Student: The surface this nanobody covers, on a glycosyltransferase from Bacteroidales, combines helices, a short strand and loops.

The target sequence is DKLTFFQQADIFALPTFNECFPLVLLEAMEQGLPCISSAVGGTPEIVDEGKTGFLVPCKEVHPLAERIGLLLNNETLRQQMGKAGKKKFENKYTLQCFENNFKKCLEKCLEAE

The starting nanobody is EVQLVESGGGLVQTGDSLRLSCAASGSTSGISEVAWFRQAPGKQRELVARVIGEGPANYADFAKVRFTISRDTAKQTVYLQMSSLRPEDTAVYYCAVYYRYRYYWGQGTQVTVSS

Predicted structure:
């Protein structure tokens, strides 16, 4: 059960080489997990470096390990980043947010006529 | 590129205070962390203090009471105020920033504390 797994975790790490827009980061943010991700594809738009989690260079073990260790050893930072990530999720990535943003884009296109 | 220049190190006596400065130049927007590390002779580099984003400072145990990290964003400068210095604080002190998903380091400034 993926939801149960997220609810038991303290951090989420996605050290991937190839992502367009990884929904798994959004799911982790929804559950209040601070996220560490490689900076590829759409991940820099999803993870706010230093606020909701960390971005690390692709294919480099030492930056990833250092950032994991930082979060493991700092509960206050984990909680602050997890809370910020959940708030970003609630503000930007719910279905209602997508509908509202799409509506605004369409209205701008109609006004340009 | 970010370039970092530390200053303020030197020879002091036990119990003295010392303020280290780190001037950042280049493309400084996008720095997500500022930090001080130190490396004593024959030892591994270790964290002294860091600030991530606009969050509170985080300190190594040896630094929690005696050292204060601060930042002047208008001057693009990071400081380390050290008080009650001890001979075991003798080390090269390095300024570091996390920028574009990796650390950038200064050349270091030597702090030597005599008994």
């Amino acid at each position: 059960d993926k939801l149960t797994f997220f609810q038991q975790a303290d951090i989420f790490a996605l050290p991937t080489f190839n992502e367009c827009f990884p929904l798994v980061l959004l799911e982790a943010m929804e559950q209040g997990l601070p996220c560490i991700s490689s900076a590829v594809g759409g991940t820099p738009e999803i993870v706010d470096e230093g606020k909701t989690g960390f971005l690390v260079p692709c294919k480099e073990v030492h930056p990833l390990a250092e950032r994991i260790g930082l979060l493991l050893n700092n509960e206050t930072l984990r909680q602050q980043m997890g809370k910020a990530g959940k708030k970003k999720f609630e503000n930007k990535y719910t279905l209602q947010c997508f509908e509202n943003n799409f509506k605004k884009c369409l209205e701008k296109c109609l006004e340009a006529e | 590129e970010v370039q970092l220049v530390e200053s303020g190190g030197g020879l002091v006596q036990t119990g003295d205070s010392l303020r280290l400065s780190c001037a950042a130049s280049g493309s400084t927007s996008g720095i997500s962390e500022v930090a001080w590390f130190r490396q004593a002779p024959g030892k591994q580099r270790e964290l002294v203090a860091r600030v991530i984003g606009e969050g509170p400072a985080n300190y190594a145990d040896f630094a929690k009471v005696r050292f204060t990290i601060s930042r002047d964003t208008a001057k693009q400068t990071v400081y380390l105020q050290m008080s009650s210095l001890r001979p075991e604080d003798t080390a090269v002190y390095y300024c570091a920033v996390y920028y574009r998903y990796r650390y950038y380091w200064g050349q270091g400034t030597q702090v030597t504390v005599s008994s």

How should I read the outcomes?

Tutor: Every structure and binding verdict here is computed, and none is measured. Numbering runs sequentially along each chain, without an antibody scheme. Each step is compared with the reference, the best design so far. Initially that is the starting nanobody, which has no reliable placement on the target.

Student: What does R50Q do, in the binder's CDR2?

Tutor: Arg50 has no contacts we can assign yet. Predicted binding is reduced with glutamine, and the binder remains unplaced. The positive charge may be useful, but no contacts confirm that here.

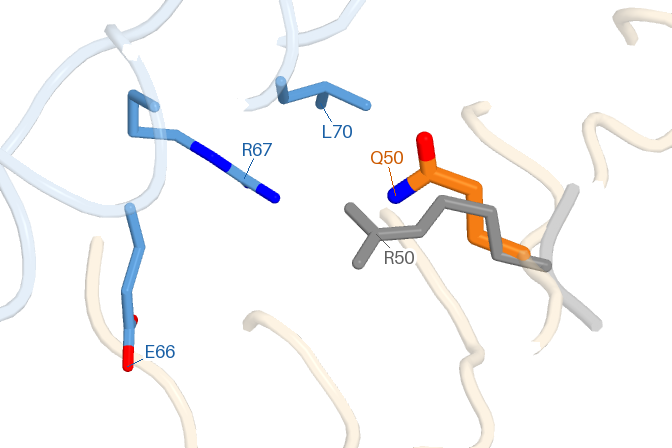
R50Q near target Glu66, Arg67 and Leu70, with the old side chain gray, the new one orange and target residues blue. In every panel, a dashed line is a polar contact in that particular model; some don't hold up in repeat predictions, and the text doesn't count them.

Student: And S32G, in CDR1?

Tutor: Ser32's partners are also unknown. The change is expected to hurt, and no clear pose emerges. Glycine removes a hydroxyl and loosens the backbone, and either could be costly.

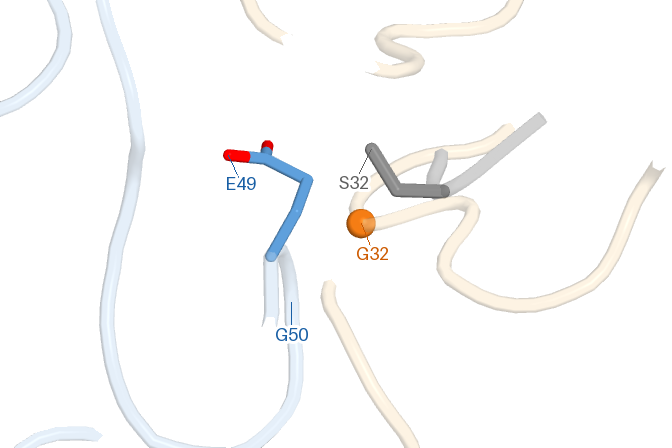
S32G beside target Glu49 and Gly50.

Student: What about Y98L, in CDR3?

Tutor: Tyr98 has no established contacts. The leucine variant underperforms in silico, still without a dependable placement. It gives up both the ring and the hydroxyl, so either loss could be responsible.

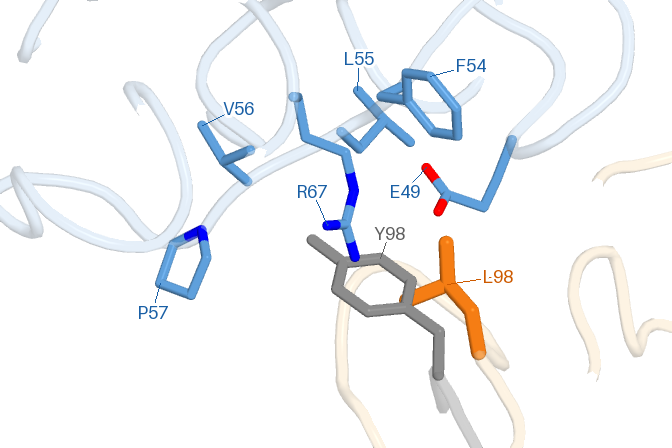
Y98L with target Glu49, Phe54, Leu55, Val56, Pro57 and Arg67.

Student: And Y98F?

Tutor: This removes only the hydroxyl from that same tyrosine, and is expected to give a weaker binder. The pose stays uncertain, but the two results together suggest that this position prefers a polar tip.

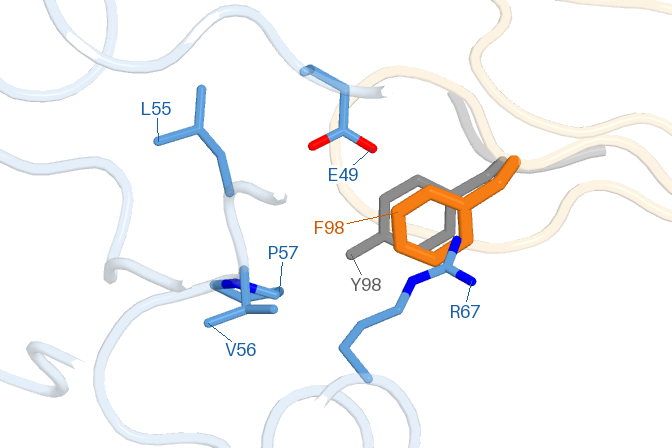
Y98F with target Glu49, Leu55, Val56, Pro57 and Arg67.

Student: How does Y103N fare, further along CDR3?

Tutor: Tyr103 has no known partner at this stage. Predicted binding is about the same. The small asparagine makes no persistent contact with the target, and the reference stays.

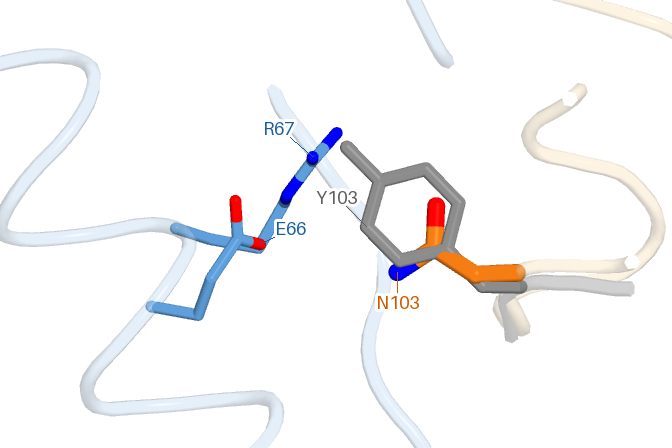
Y103N near target Glu66 and Arg67.

Student: What happens with I52P, in CDR2?

Tutor: We cannot yet say what Ile52 touches. Proline is predicted to destabilize the complex, and the placement is unresolved. Losing a branched hydrophobic side chain or constraining the backbone might account for it.

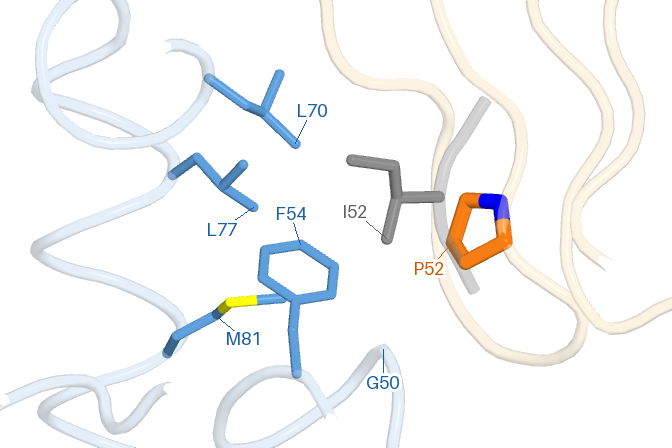
I52P with target Gly50, Phe54, Leu70, Leu77 and Met81.

Student: And Y101H, in CDR3?

Tutor: Tyr101's contacts are undefined too. Predicted binding is essentially unchanged with the smaller, more polar ring. There is still no trustworthy pose to interpret, and tyrosine stays.

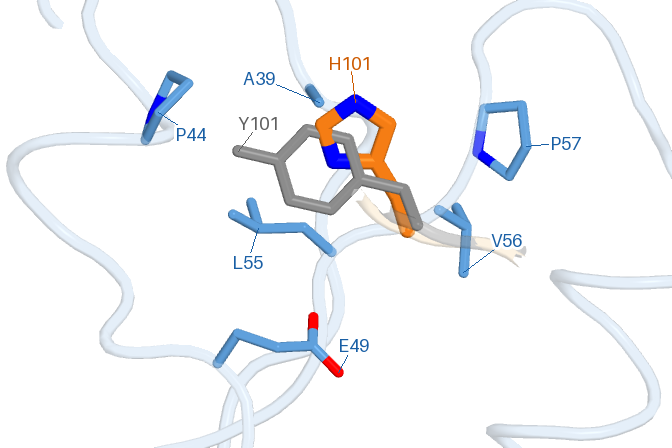
Y101H with target Ala39, Pro44, Glu49, Leu55, Val56 and Pro57.

Student: What does I52H do?

Tutor: It replaces the same unplaced isoleucine, and is expected to hurt. No firm pose appears. Since proline and histidine both fall short, the position may prefer isoleucine's shape and nonpolar bulk.

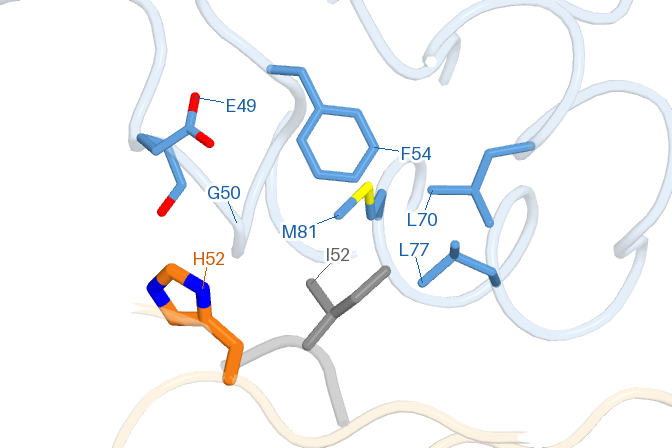
I52H with target Glu49, Gly50, Phe54, Leu70, Leu77 and Met81.

Student: What about G53R, next door in CDR2?

Tutor: Gly53 has no side chain and no assignable contacts. Predicted binding is improved, and this design becomes the reference. The binder now has a defined pose, with Arg53 hydrogen bonding to the backbone of target Glu49 and lying against Gly50 and Lys51. Its long side chain probably provides a hold on this target loop that glycine cannot.

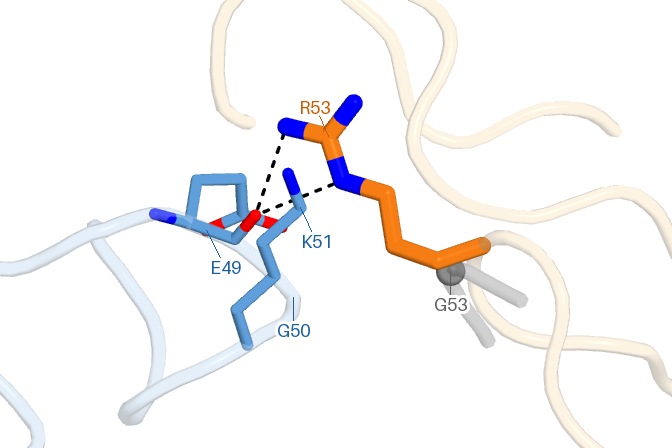
G53R against target Glu49, Gly50 and Lys51.

Student: With Arg53 in place, how does Y103R do?

Tutor: Tyr103 hydrogen bonds to target Arg67 in this reference. The change leaves predicted binding about level, so it is not kept. Arg103 forms a salt bridge with target Glu66 but sits near the positive Arg67, while binder Glu33 comes close to the negative Glu66. Attraction and repulsion plausibly cancel.

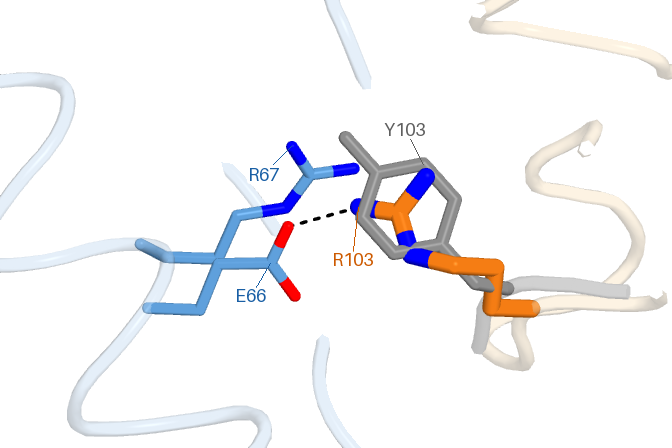
Y103R beside target Glu66 and Arg67.

Student: And Y101W?

Tutor: Tyr101 rests on target Ala39, Leu55 and Val56. Tryptophan performs much the same in silico, and tyrosine is retained. The larger ring keeps those contacts and also reaches target Glu49. Considering histidine as well, this position seems tolerant of different rings, with no reward for extra size.

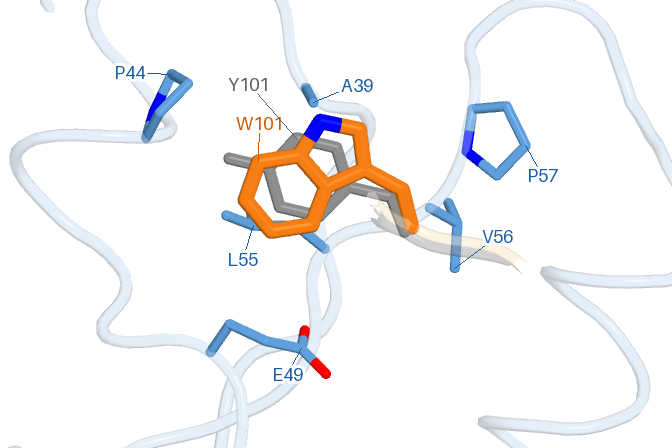
Y101W with target Ala39, Pro44, Glu49, Leu55, Val56 and Pro57.

Student: What does Y98R do?

Tutor: Tyr98 lies against target Glu49 and Arg67 and hydrogen bonds to the backbone of Leu55, in the strand. Arginine is predicted to stabilize the complex and joins Arg53 in the reference. It preserves the backbone bond and the packing on Arg67, and adds a salt bridge to Glu49. That gain apparently outweighs the like charge of Arg67 and the loss of binder Ser32's contact with Glu49. Leucine and phenylalanine side chains can form neither polar link, which fits their earlier results.

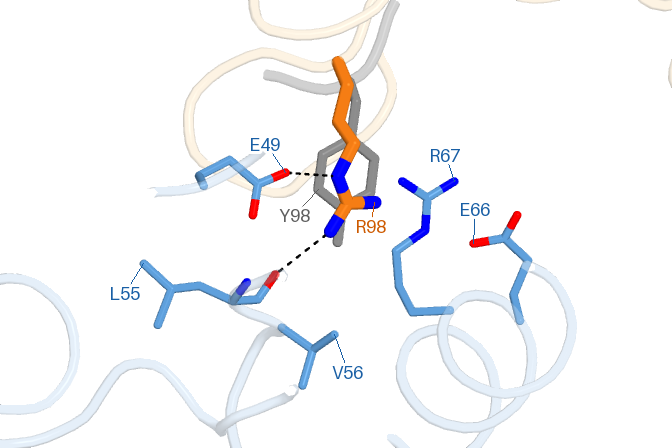
Y98R with target Glu49, Leu55, Val56, Glu66 and Arg67.

Student: How does Y103R fare on this reference?

Tutor: Tyr103 still hydrogen bonds to target Arg67. This time predicted binding is sharply reduced, and the binder loses its defined pose. Binder Arg98 now sits near Arg67, so another arginine may crowd too much positive charge together. A change tolerated in one background can be costly in another.

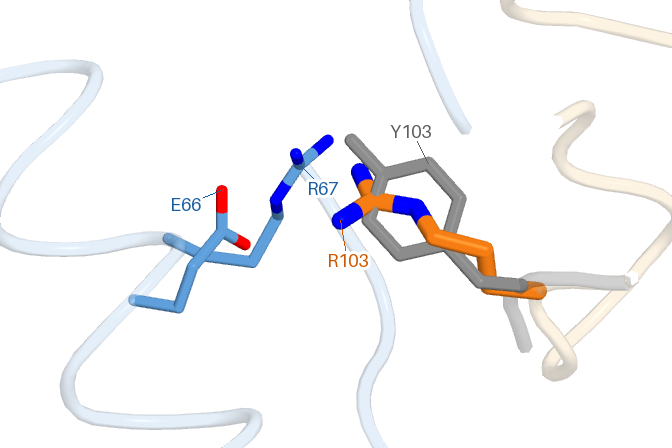
Y103R laid onto the earlier design's pose, near target Glu66 and Arg67.

Student: What about E33L, in CDR1?

Tutor: Glu33 forms a salt bridge with target Arg67. The leucine variant is expected to be a far weaker binder, and can no longer be placed reliably. The likely cost is losing that bridge, along with a negative charge that offsets the nearby arginines.

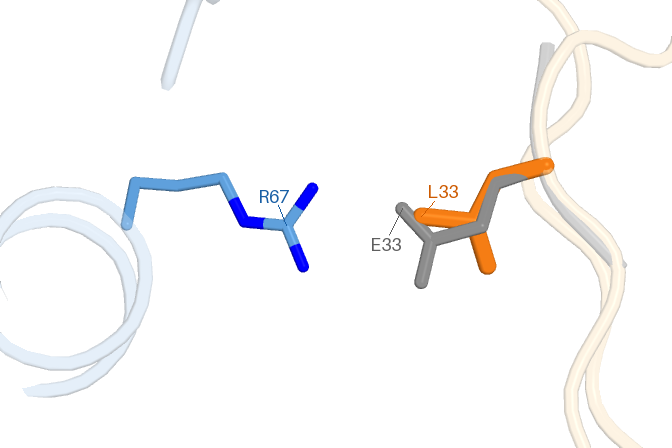
E33L laid onto the earlier design's pose, near target Arg67.

Student: And R53F?

Tutor: Arg53 bonds to the backbone of target Glu49 and contacts Gly50 and Lys51. Phenylalanine underperforms in silico, so arginine stays. The ring still covers Gly50 and Lys51, while binder Ser32 regains target Glu49 and binder Ile52 meets target Leu77. The hydrogen bond is gone, however, suggesting that packing alone cannot replace it.

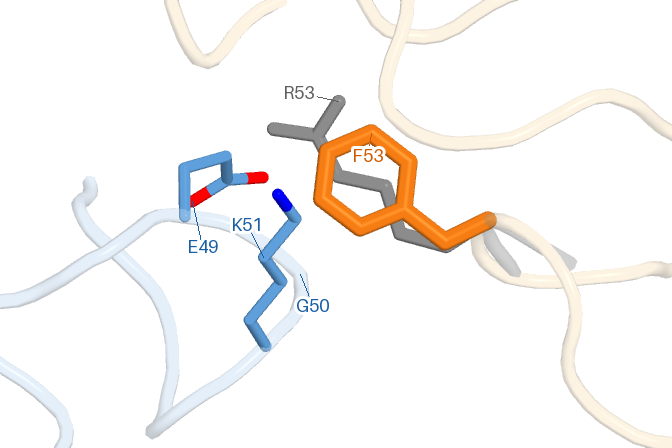
R53F against target Glu49, Gly50 and Lys51.

Student: What happens with G55Y, also in CDR2?

Tutor: Gly55 makes no lasting contact with the target. The tyrosine variant outperforms the reference in silico and replaces it. Tyr55 hydrogen bonds to the backbone of target Lys51 and nestles against that residue and the helical Leu77, Gln80 and Met81. Binder Ser32 also picks up target Glu49, and binder Ile52 reaches target Leu70. The ring probably helps by covering a partly hydrophobic surface that glycine leaves bare.

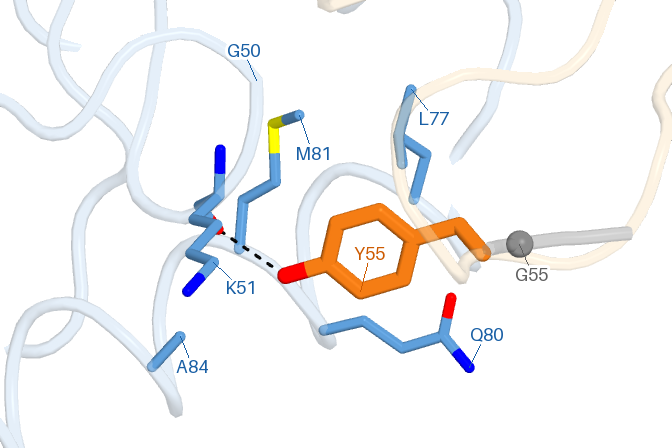
G55Y with target Gly50, Lys51, Leu77, Gln80, Met81 and Ala84.

Student: Which design is best overall?

Tutor: The one carrying G53R+G55Y+Y98R. It is expected to be a far stronger binder than the start, although its modelled interface is only moderately certain.

Its sequence is EVQLVESGGGLVQTGDSLRLSCAASGSTSGISEVAWFRQAPGKQRELVARVIREYPANYADFAKVRFTISRDTAKQTVYLQMSSLRPEDTAVYYCAVRYRYRYYWGQGTQVTVSS

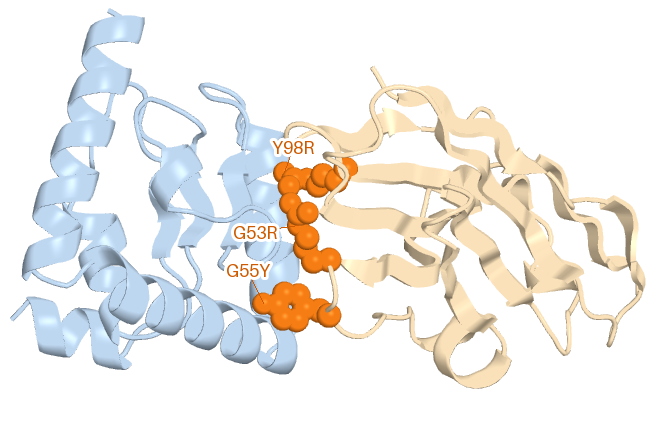
The final complex, with the target pale blue, the binder pale orange and side chains that differ from the start as orange spheres.

Student: So what does this target want from a binder?

Tutor: The predictions favor side chains that both pack and hydrogen bond to the target's backbone: Arg53 to Glu49, Tyr55 to Lys51 and Arg98 to Leu55. They also favor matched charges, with binder Arg98 facing Glu49 and binder Glu33 facing Arg67.

In the final model, binder Arg50 pairs with target Glu66, Ser32 bonds to Glu49, and Tyr103 bonds to Arg67. Binder Arg102 pairs with Glu60, though no step tests it. Nonpolar packing comes from Ile52 on target Gly50, Phe54 and Leu70, and from a ring at binder position 101 over Ala39, Leu55 and Val56.

The predictions argue against purely hydrophobic replacements at binder positions 33, 53 and 98, glycine at 32, glutamine at 50, and proline or histidine at 52. Once Arg98 is present, they also disfavor arginine at 103, beside the target's own Arg67.